Scientist: What surface does the binder cover on this bacterial chorismate mutase?

Colleague: A mostly helical patch, where small alanines and a few greasy side chains sit among glutamates and amides.

Scientist: The target is MGWGIRGIRGATTVEENSAAAIEQAVVELLEELSRRNRLNCADIGCVIFTATADLDAIFPSQAARLNLPGWEQVALLDLTQMAVPGSLPRCVRVLLQVNTDLPQQAIHHVYLRGAQHLRPDRLPVSN

The starting minibinder is QYIKDAKEKERVIKVLKEKGYIDPDDKDIKPKDVFMRIEDGIARIRLYTKKYPNKEIKIELKDL

Predicted complex (target, then binder):
Amino acid sequence: MGWGIRGIRGATTVEENSAAAIEQAVVELLEELSRRNRLNCADIGCVIFTATADLDAIFPSQAARLNLPGWEQVALLDLTQMAVPGSLPRCVRVLLQVNTDLPQQAIHHVYLRGAQHLRPDRLPVSN
Amino acid sequence: QYIKDAKEKERVIKVLKEKGYIDPDDKDIKPKDVFMRIEDGIARIRLYTKKYPNKEIKIELKDL
Repeated sequence: MGWGIRGIRGATTVEENSAAAIEQAVVELLEELSRRNRLNCADIGCVIFTATADLDAIFPSQAARLNLPGWEQVALLDLTQMAVPGSLPRCVRVLLQVNTDLPQQAIHHVYLRGAQHLRPDRLPVSN
Repeated sequence: QYIKDAKEKERVIKVLKEKGYIDPDDKDIKPKDVFMRIEDGIARIRLYTKKYPNKEIKIELKDL
């Protein structure tokens, strides 16, 4: 009963549409997700990236494989983010499916840089 | 650990040219084309230019 699949969400923004900038932002996000959730890549079932259409210089999954030990064996998929007017530009989102016995409330979702706007339910109330 | 500072990347580009890793006369490479990460005293550098579309350079940090 304790062991099952949990989803972990993350998002970040990228300074510009260049391969180096995308690689940097994606690695930063994945390392924080890994640190916050103490991920073992052997426990990852799959990882799905989305990128907004203004980011096309490199696949986010390539950034992961080139930089994170063990991720060359993880199932990775890159998708185009749906274009909704007014939504956050230059944004990479990620969904990880992991095998774990942790309860949902122990999962840390991570929102970096300009993507912090995507987590309004966790923001402190302005005084 | 990775390096974001454009001035630091300009310095690294200069060192790479001096040490012969890239063409010393290359005028097209810019800081935005450079990914750099430091692990265990090793700088892992990846270049994304037309001349160097996916060139990886590993160099000890003490040599930068």

Colleague: Every structure here is computed, and every binding verdict comes from a predicted interface, not a measurement.

Scientist: The binder's Arg46, on its second strand, forms a salt bridge with the target's Glu23 and rests against Leu66. Is R46M likely to hurt?

Colleague: Yes, it likely does, and no reliable pose emerges. Methionine cannot pair with Glu23, which may matter in this arrangement.

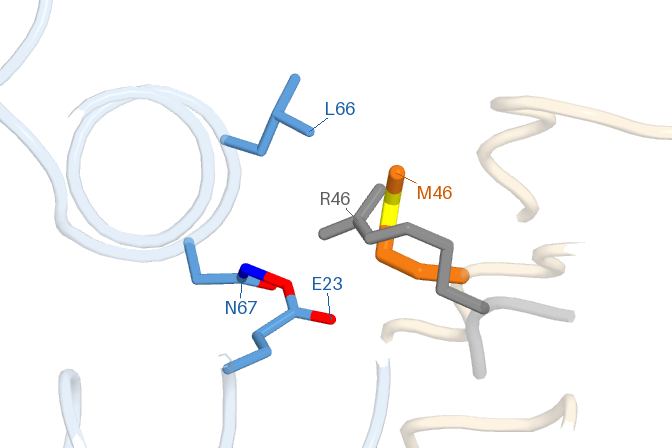
R46M beside the target's Glu23, Leu66 and Asn67, with the old side chain gray, the new one orange and target residues blue. These views use one predicted model apiece and draw its polar contacts as dashes; the discussion ignores those that don't recur across predictions.

Scientist: The binder's loop residue Lys4 lies against the target's Gln24, near the like-charged Arg113. What is your verdict on K4N?

Colleague: Neither help nor hindrance, in the prediction. Asparagine hydrogen-bonds to Gln24 and removes the charge, apparently for little net gain. The starting design remains the incumbent.

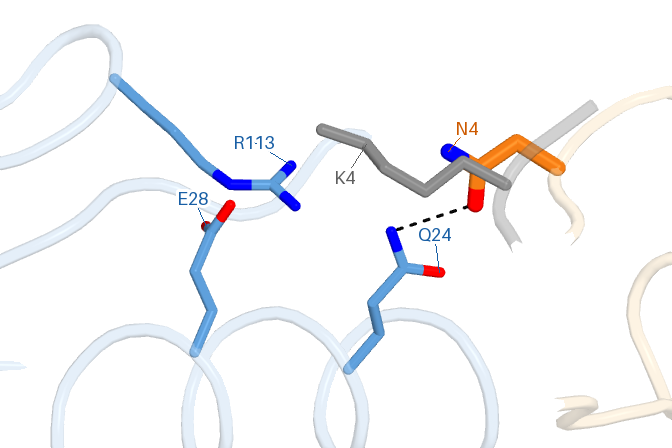
K4N with the target's Gln24, Glu28 and Arg113.

Scientist: Val34, on the binder's first strand, only grazes the target's Ala20. Would V34Q disrupt binding?

Colleague: Yes, predicted binding suffers, and the placement becomes uncertain. So light a contact doesn't explain that; perhaps valine supports the strand.

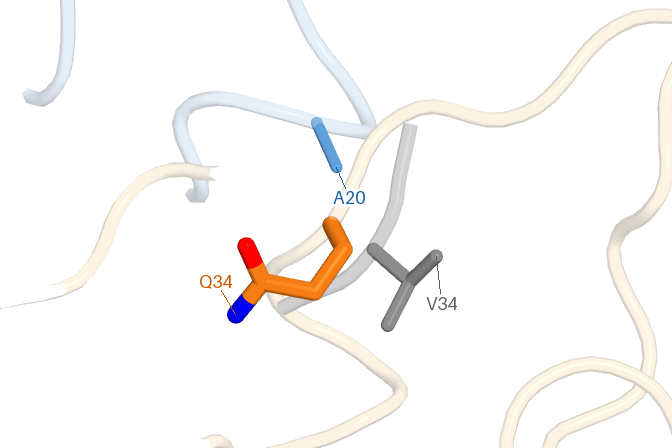
V34Q near the target's Ala20.

Scientist: The binder's Lys32 hydrogen-bonds through its backbone to the target's Ser18, while Phe35 covers Ala20, Glu23, Gln24 and Asn67. Does K32A with F35L hurt?

Colleague: It likely does. This mutant has no dependable pose, and the two swaps can't be judged separately.

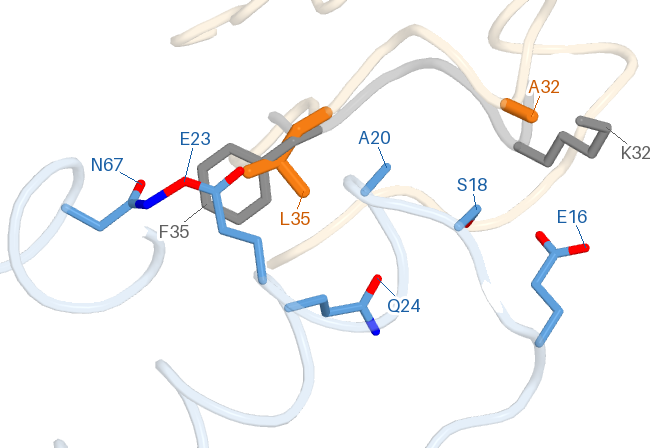
K32A and F35L with target residues including Ser18, Ala20 and Glu23.

Scientist: And F35L with I3G, where the binder's Ile3 just brushes the target's Gln24: help, hindrance or neither?

Colleague: A predicted hindrance, again without a clear pose. Leucine is common to both mutants, but glycine could also loosen the loop.

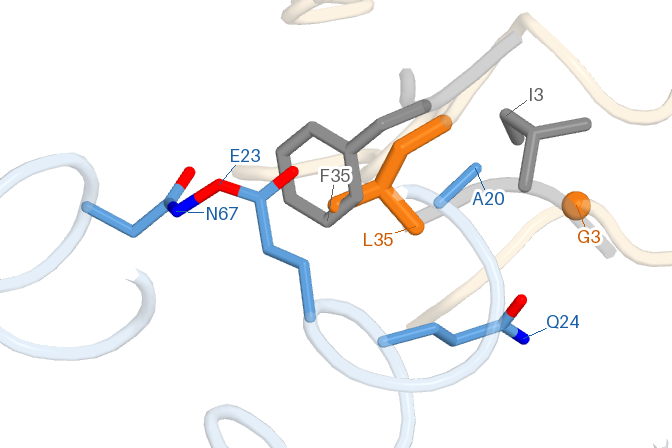
I3G and F35L with the target's Ala20, Glu23, Gln24 and Asn67.

Scientist: Would F35S, removing that same ring from the binder's first strand, disrupt binding?

Colleague: No, it greatly enhances predicted binding and becomes the incumbent. Serine still touches the target's Ala20 and now hydrogen-bonds to Glu23. The pose shifts: the binder's Tyr2 also bonds to Glu23, Lys4 pairs with Glu15, and Arg46 gives up its salt bridge. A small hydroxyl probably suits this polar spot and lets the binder resettle.

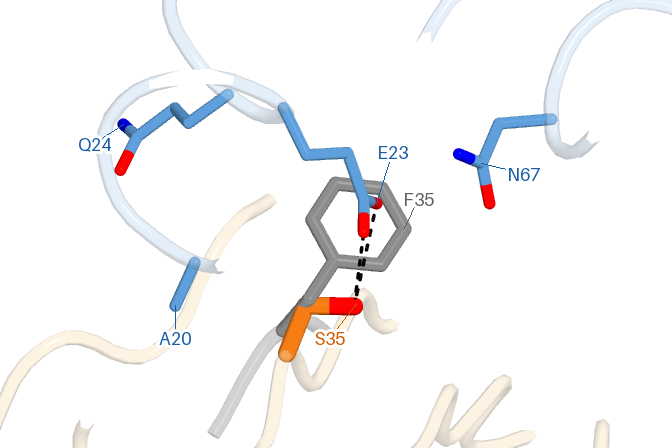
F35S with the target's Ala20, Glu23, Gln24 and Asn67.

Scientist: The binder's Lys4 now has that Glu15 salt bridge and still touches the target's Gln24. Would K4R hurt?

Colleague: No, the interaction probably stays the same. Arginine keeps Gln24, loses Glu15 and sits near the target's Arg113, so the bridge seems dispensable. The incumbent stays.

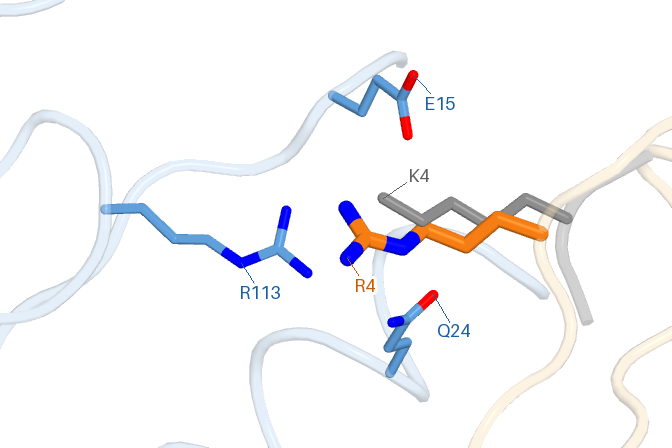
K4R with the target's Glu15, Gln24 and Arg113.

Scientist: The incumbent's Arg46 lies against the target's Leu66 and Asn67, hydrogen-bonding to the former's backbone and to the latter. Your verdict on R46Y?

Colleague: A large hindrance, as modelled, with no trustworthy pose. A rigid ring may fit badly where a flexible chain lay.

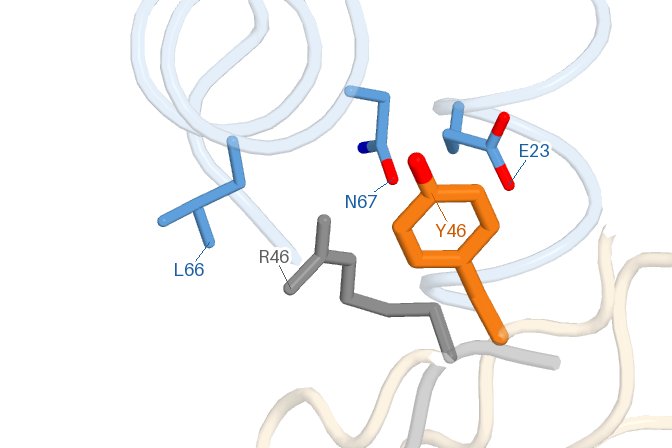
R46Y with the target's Glu23, Leu66 and Asn67.

Scientist: Would R46E, at that same Leu66 and Asn67 contact, disrupt binding?

Colleague: Yes, severely in the prediction, and the binder finds no settled position. An acid near the target's Glu23 is plausibly repelled.

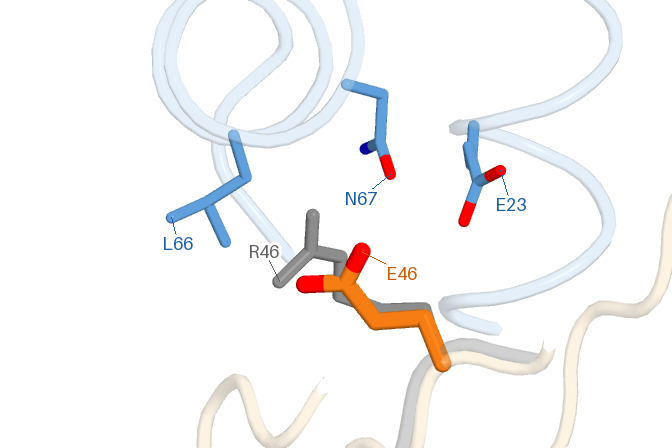
R46E laid onto the earlier design's pose, with the target's Glu23, Leu66 and Asn67.

Scientist: Is replacing that arginine through R46I likely to hurt?

Colleague: Yes, it likely is, though less. Isoleucine scarcely reaches the target's Glu23 and Asn67. The binder's Arg44 picks up the Leu66 backbone bond, but Ser35 leaves Ala20 and Tyr48 loses its Asn67 bond. A short, branched chain may fill this space poorly.

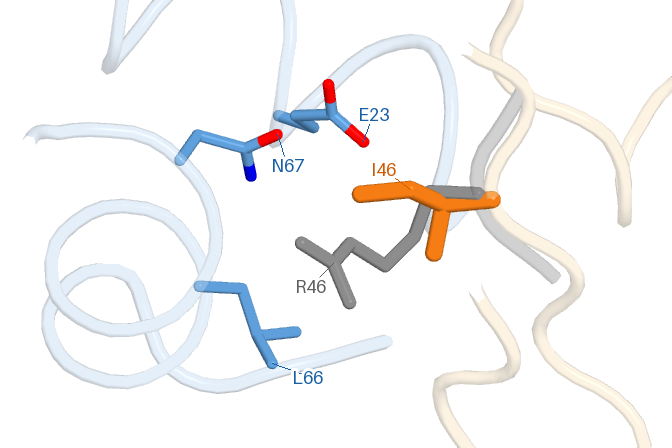
R46I with the target's Glu23, Leu66 and Asn67.

Scientist: What about K4I with R46Y, changing the binder's contacts with Glu15 and Gln24 as well as Leu66 and Asn67?

Colleague: A large predicted hindrance, with no credible pose. R46Y does similar damage alone, so this says little about isoleucine.

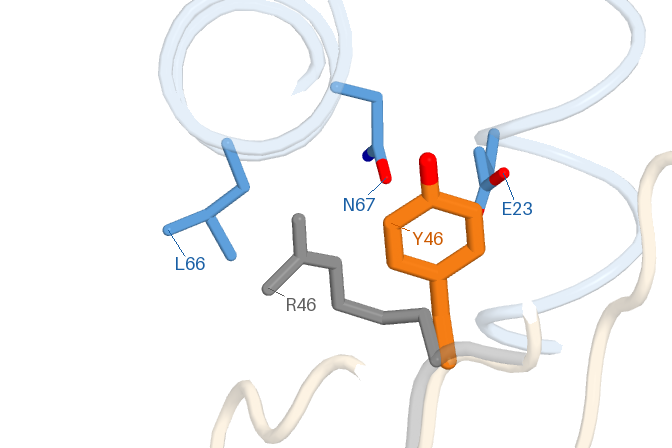
R46Y from this mutant laid onto the earlier design's pose, with the target's Glu23, Leu66 and Asn67.

Scientist: The binder's loop residue Tyr48 nestles against the target's Ala19, Glu23 and Ile58, hydrogen-bonding to Glu23 and Asn67. Would Y48V disrupt binding?

Colleague: Yes, predicted binding drops sharply and the pose becomes unreliable. Valine lacks both the broad ring and the hydroxyl, and probably both matter.

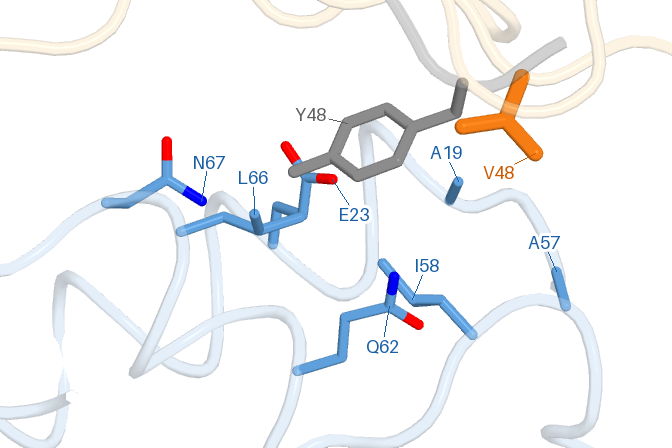
Y48V with target residues including Ala19, Glu23, Ile58 and Asn67.

Scientist: The binder's Ser35 touches the target's Ala20 and bonds to Glu23. Is S35E likely to hurt?

Colleague: Yes, it likely hurts badly, leaving no convincing pose. It would replace a hydrogen-bond donor with a larger, negative group facing Glu23.

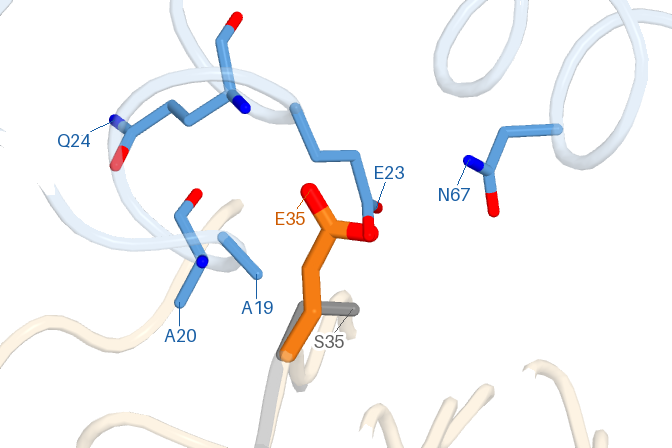
S35E laid onto the earlier design's pose, with target residues including Ala20 and Glu23.

Scientist: The incumbent's Lys32, in a loop, shares a backbone-to-backbone hydrogen bond with the target's Ala20. How do you judge K32G?

Colleague: A predicted help, and it joins F35S in the incumbent. Glycine bonds to the backbones of both Ala19 and Ala20. Its flexibility may let the loop sit closer against the helix.

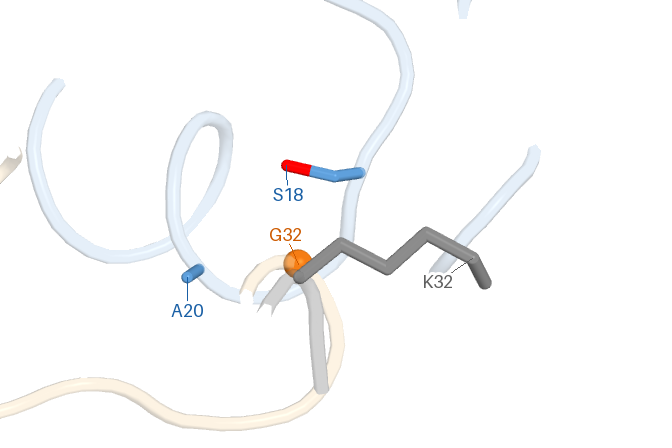
K32G with the target's Ser18 and Ala20.

Scientist: The binder's Arg44, on the second strand, pairs with the target's Glu23 and bonds to Asn67, while Arg46 holds Leu66 and Asn67. Would R44Q with R46Y disrupt binding?

Colleague: Yes, heavily in the model, with no secure pose. Both arginines go at once, but R46Y was already damaging alone, so glutamine's share is unclear.

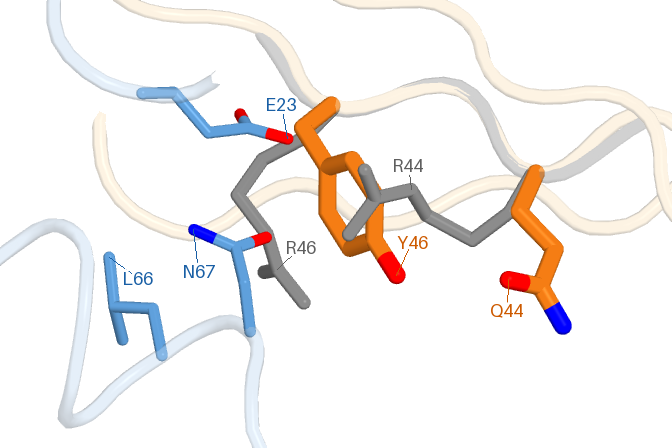
R44Q and R46Y laid onto the earlier design's pose, with the target's Glu23, Leu66 and Asn67.

Scientist: The binder's Lys4 still contacts the target's Glu15 and Gln24, and Arg46 still contacts Leu66 and Asn67. Does K4N with R46M hurt?

Colleague: No, it should actually help, and both swaps are kept. Asn4 hydrogen-bonds to Gln24 and Met46 rests on Leu66. The binder's Arg44 takes over the Leu66 backbone bond while losing its Glu23 bridge, and Tyr2 leaves the target's Val27. On the starting design, K4N was neutral and R46M unfavorable. Methionine may fit now because position 46 no longer pairs with Glu23, but neither swap can take the credit alone.

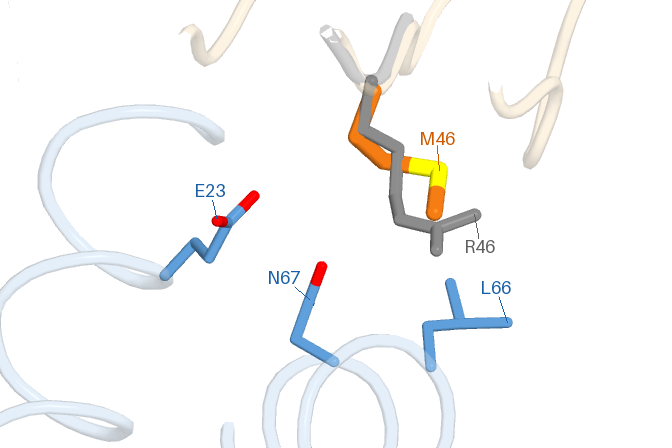
R46M from this mutant, with the target's Glu23, Leu66 and Asn67.

Scientist: Which design comes out best?

Colleague: That one, carrying K4N, K32G, F35S and R46M. Its modelled interface is confident, and its predicted binding is far better than the starting design's.

Its sequence is QYINDAKEKERVIKVLKEKGYIDPDDKDIKPGDVSMRIEDGIARIMLYTKKYPNKEIKIELKDL

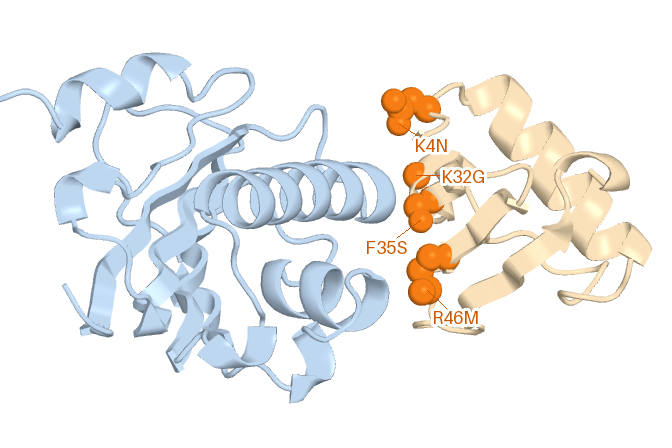
The final complex, with the target pale blue, the binder pale orange and side chains that differ from the start as orange spheres.

Scientist: So what does this target want from a binder?

Colleague: The predictions favor neutral hydrogen-bond donors around the target's Glu23, supplied by the binder's Tyr2, Ser35 and Tyr48. Position 35 does best small and polar, while 48 appears to need its ring against the target's Ala19 and Ile58. Glycine at 32 suits backbone bonding to Ala19 and Ala20.

At the target's Leu66 and Asn67, they favor a long, flexible side chain at binder position 46: arginine, or methionine in the final setting, with Arg44 supplying hydrogen bonds. The binder's Arg37 pairs with the target's Glu31, though no swap tests it, and position 4 accepts lysine, arginine or asparagine beside Gln24.

They disfavor glutamate at binder positions 35 and 46, both near the target's Glu23, as well as tyrosine or isoleucine at 46, valine at 48 and glutamine at 34.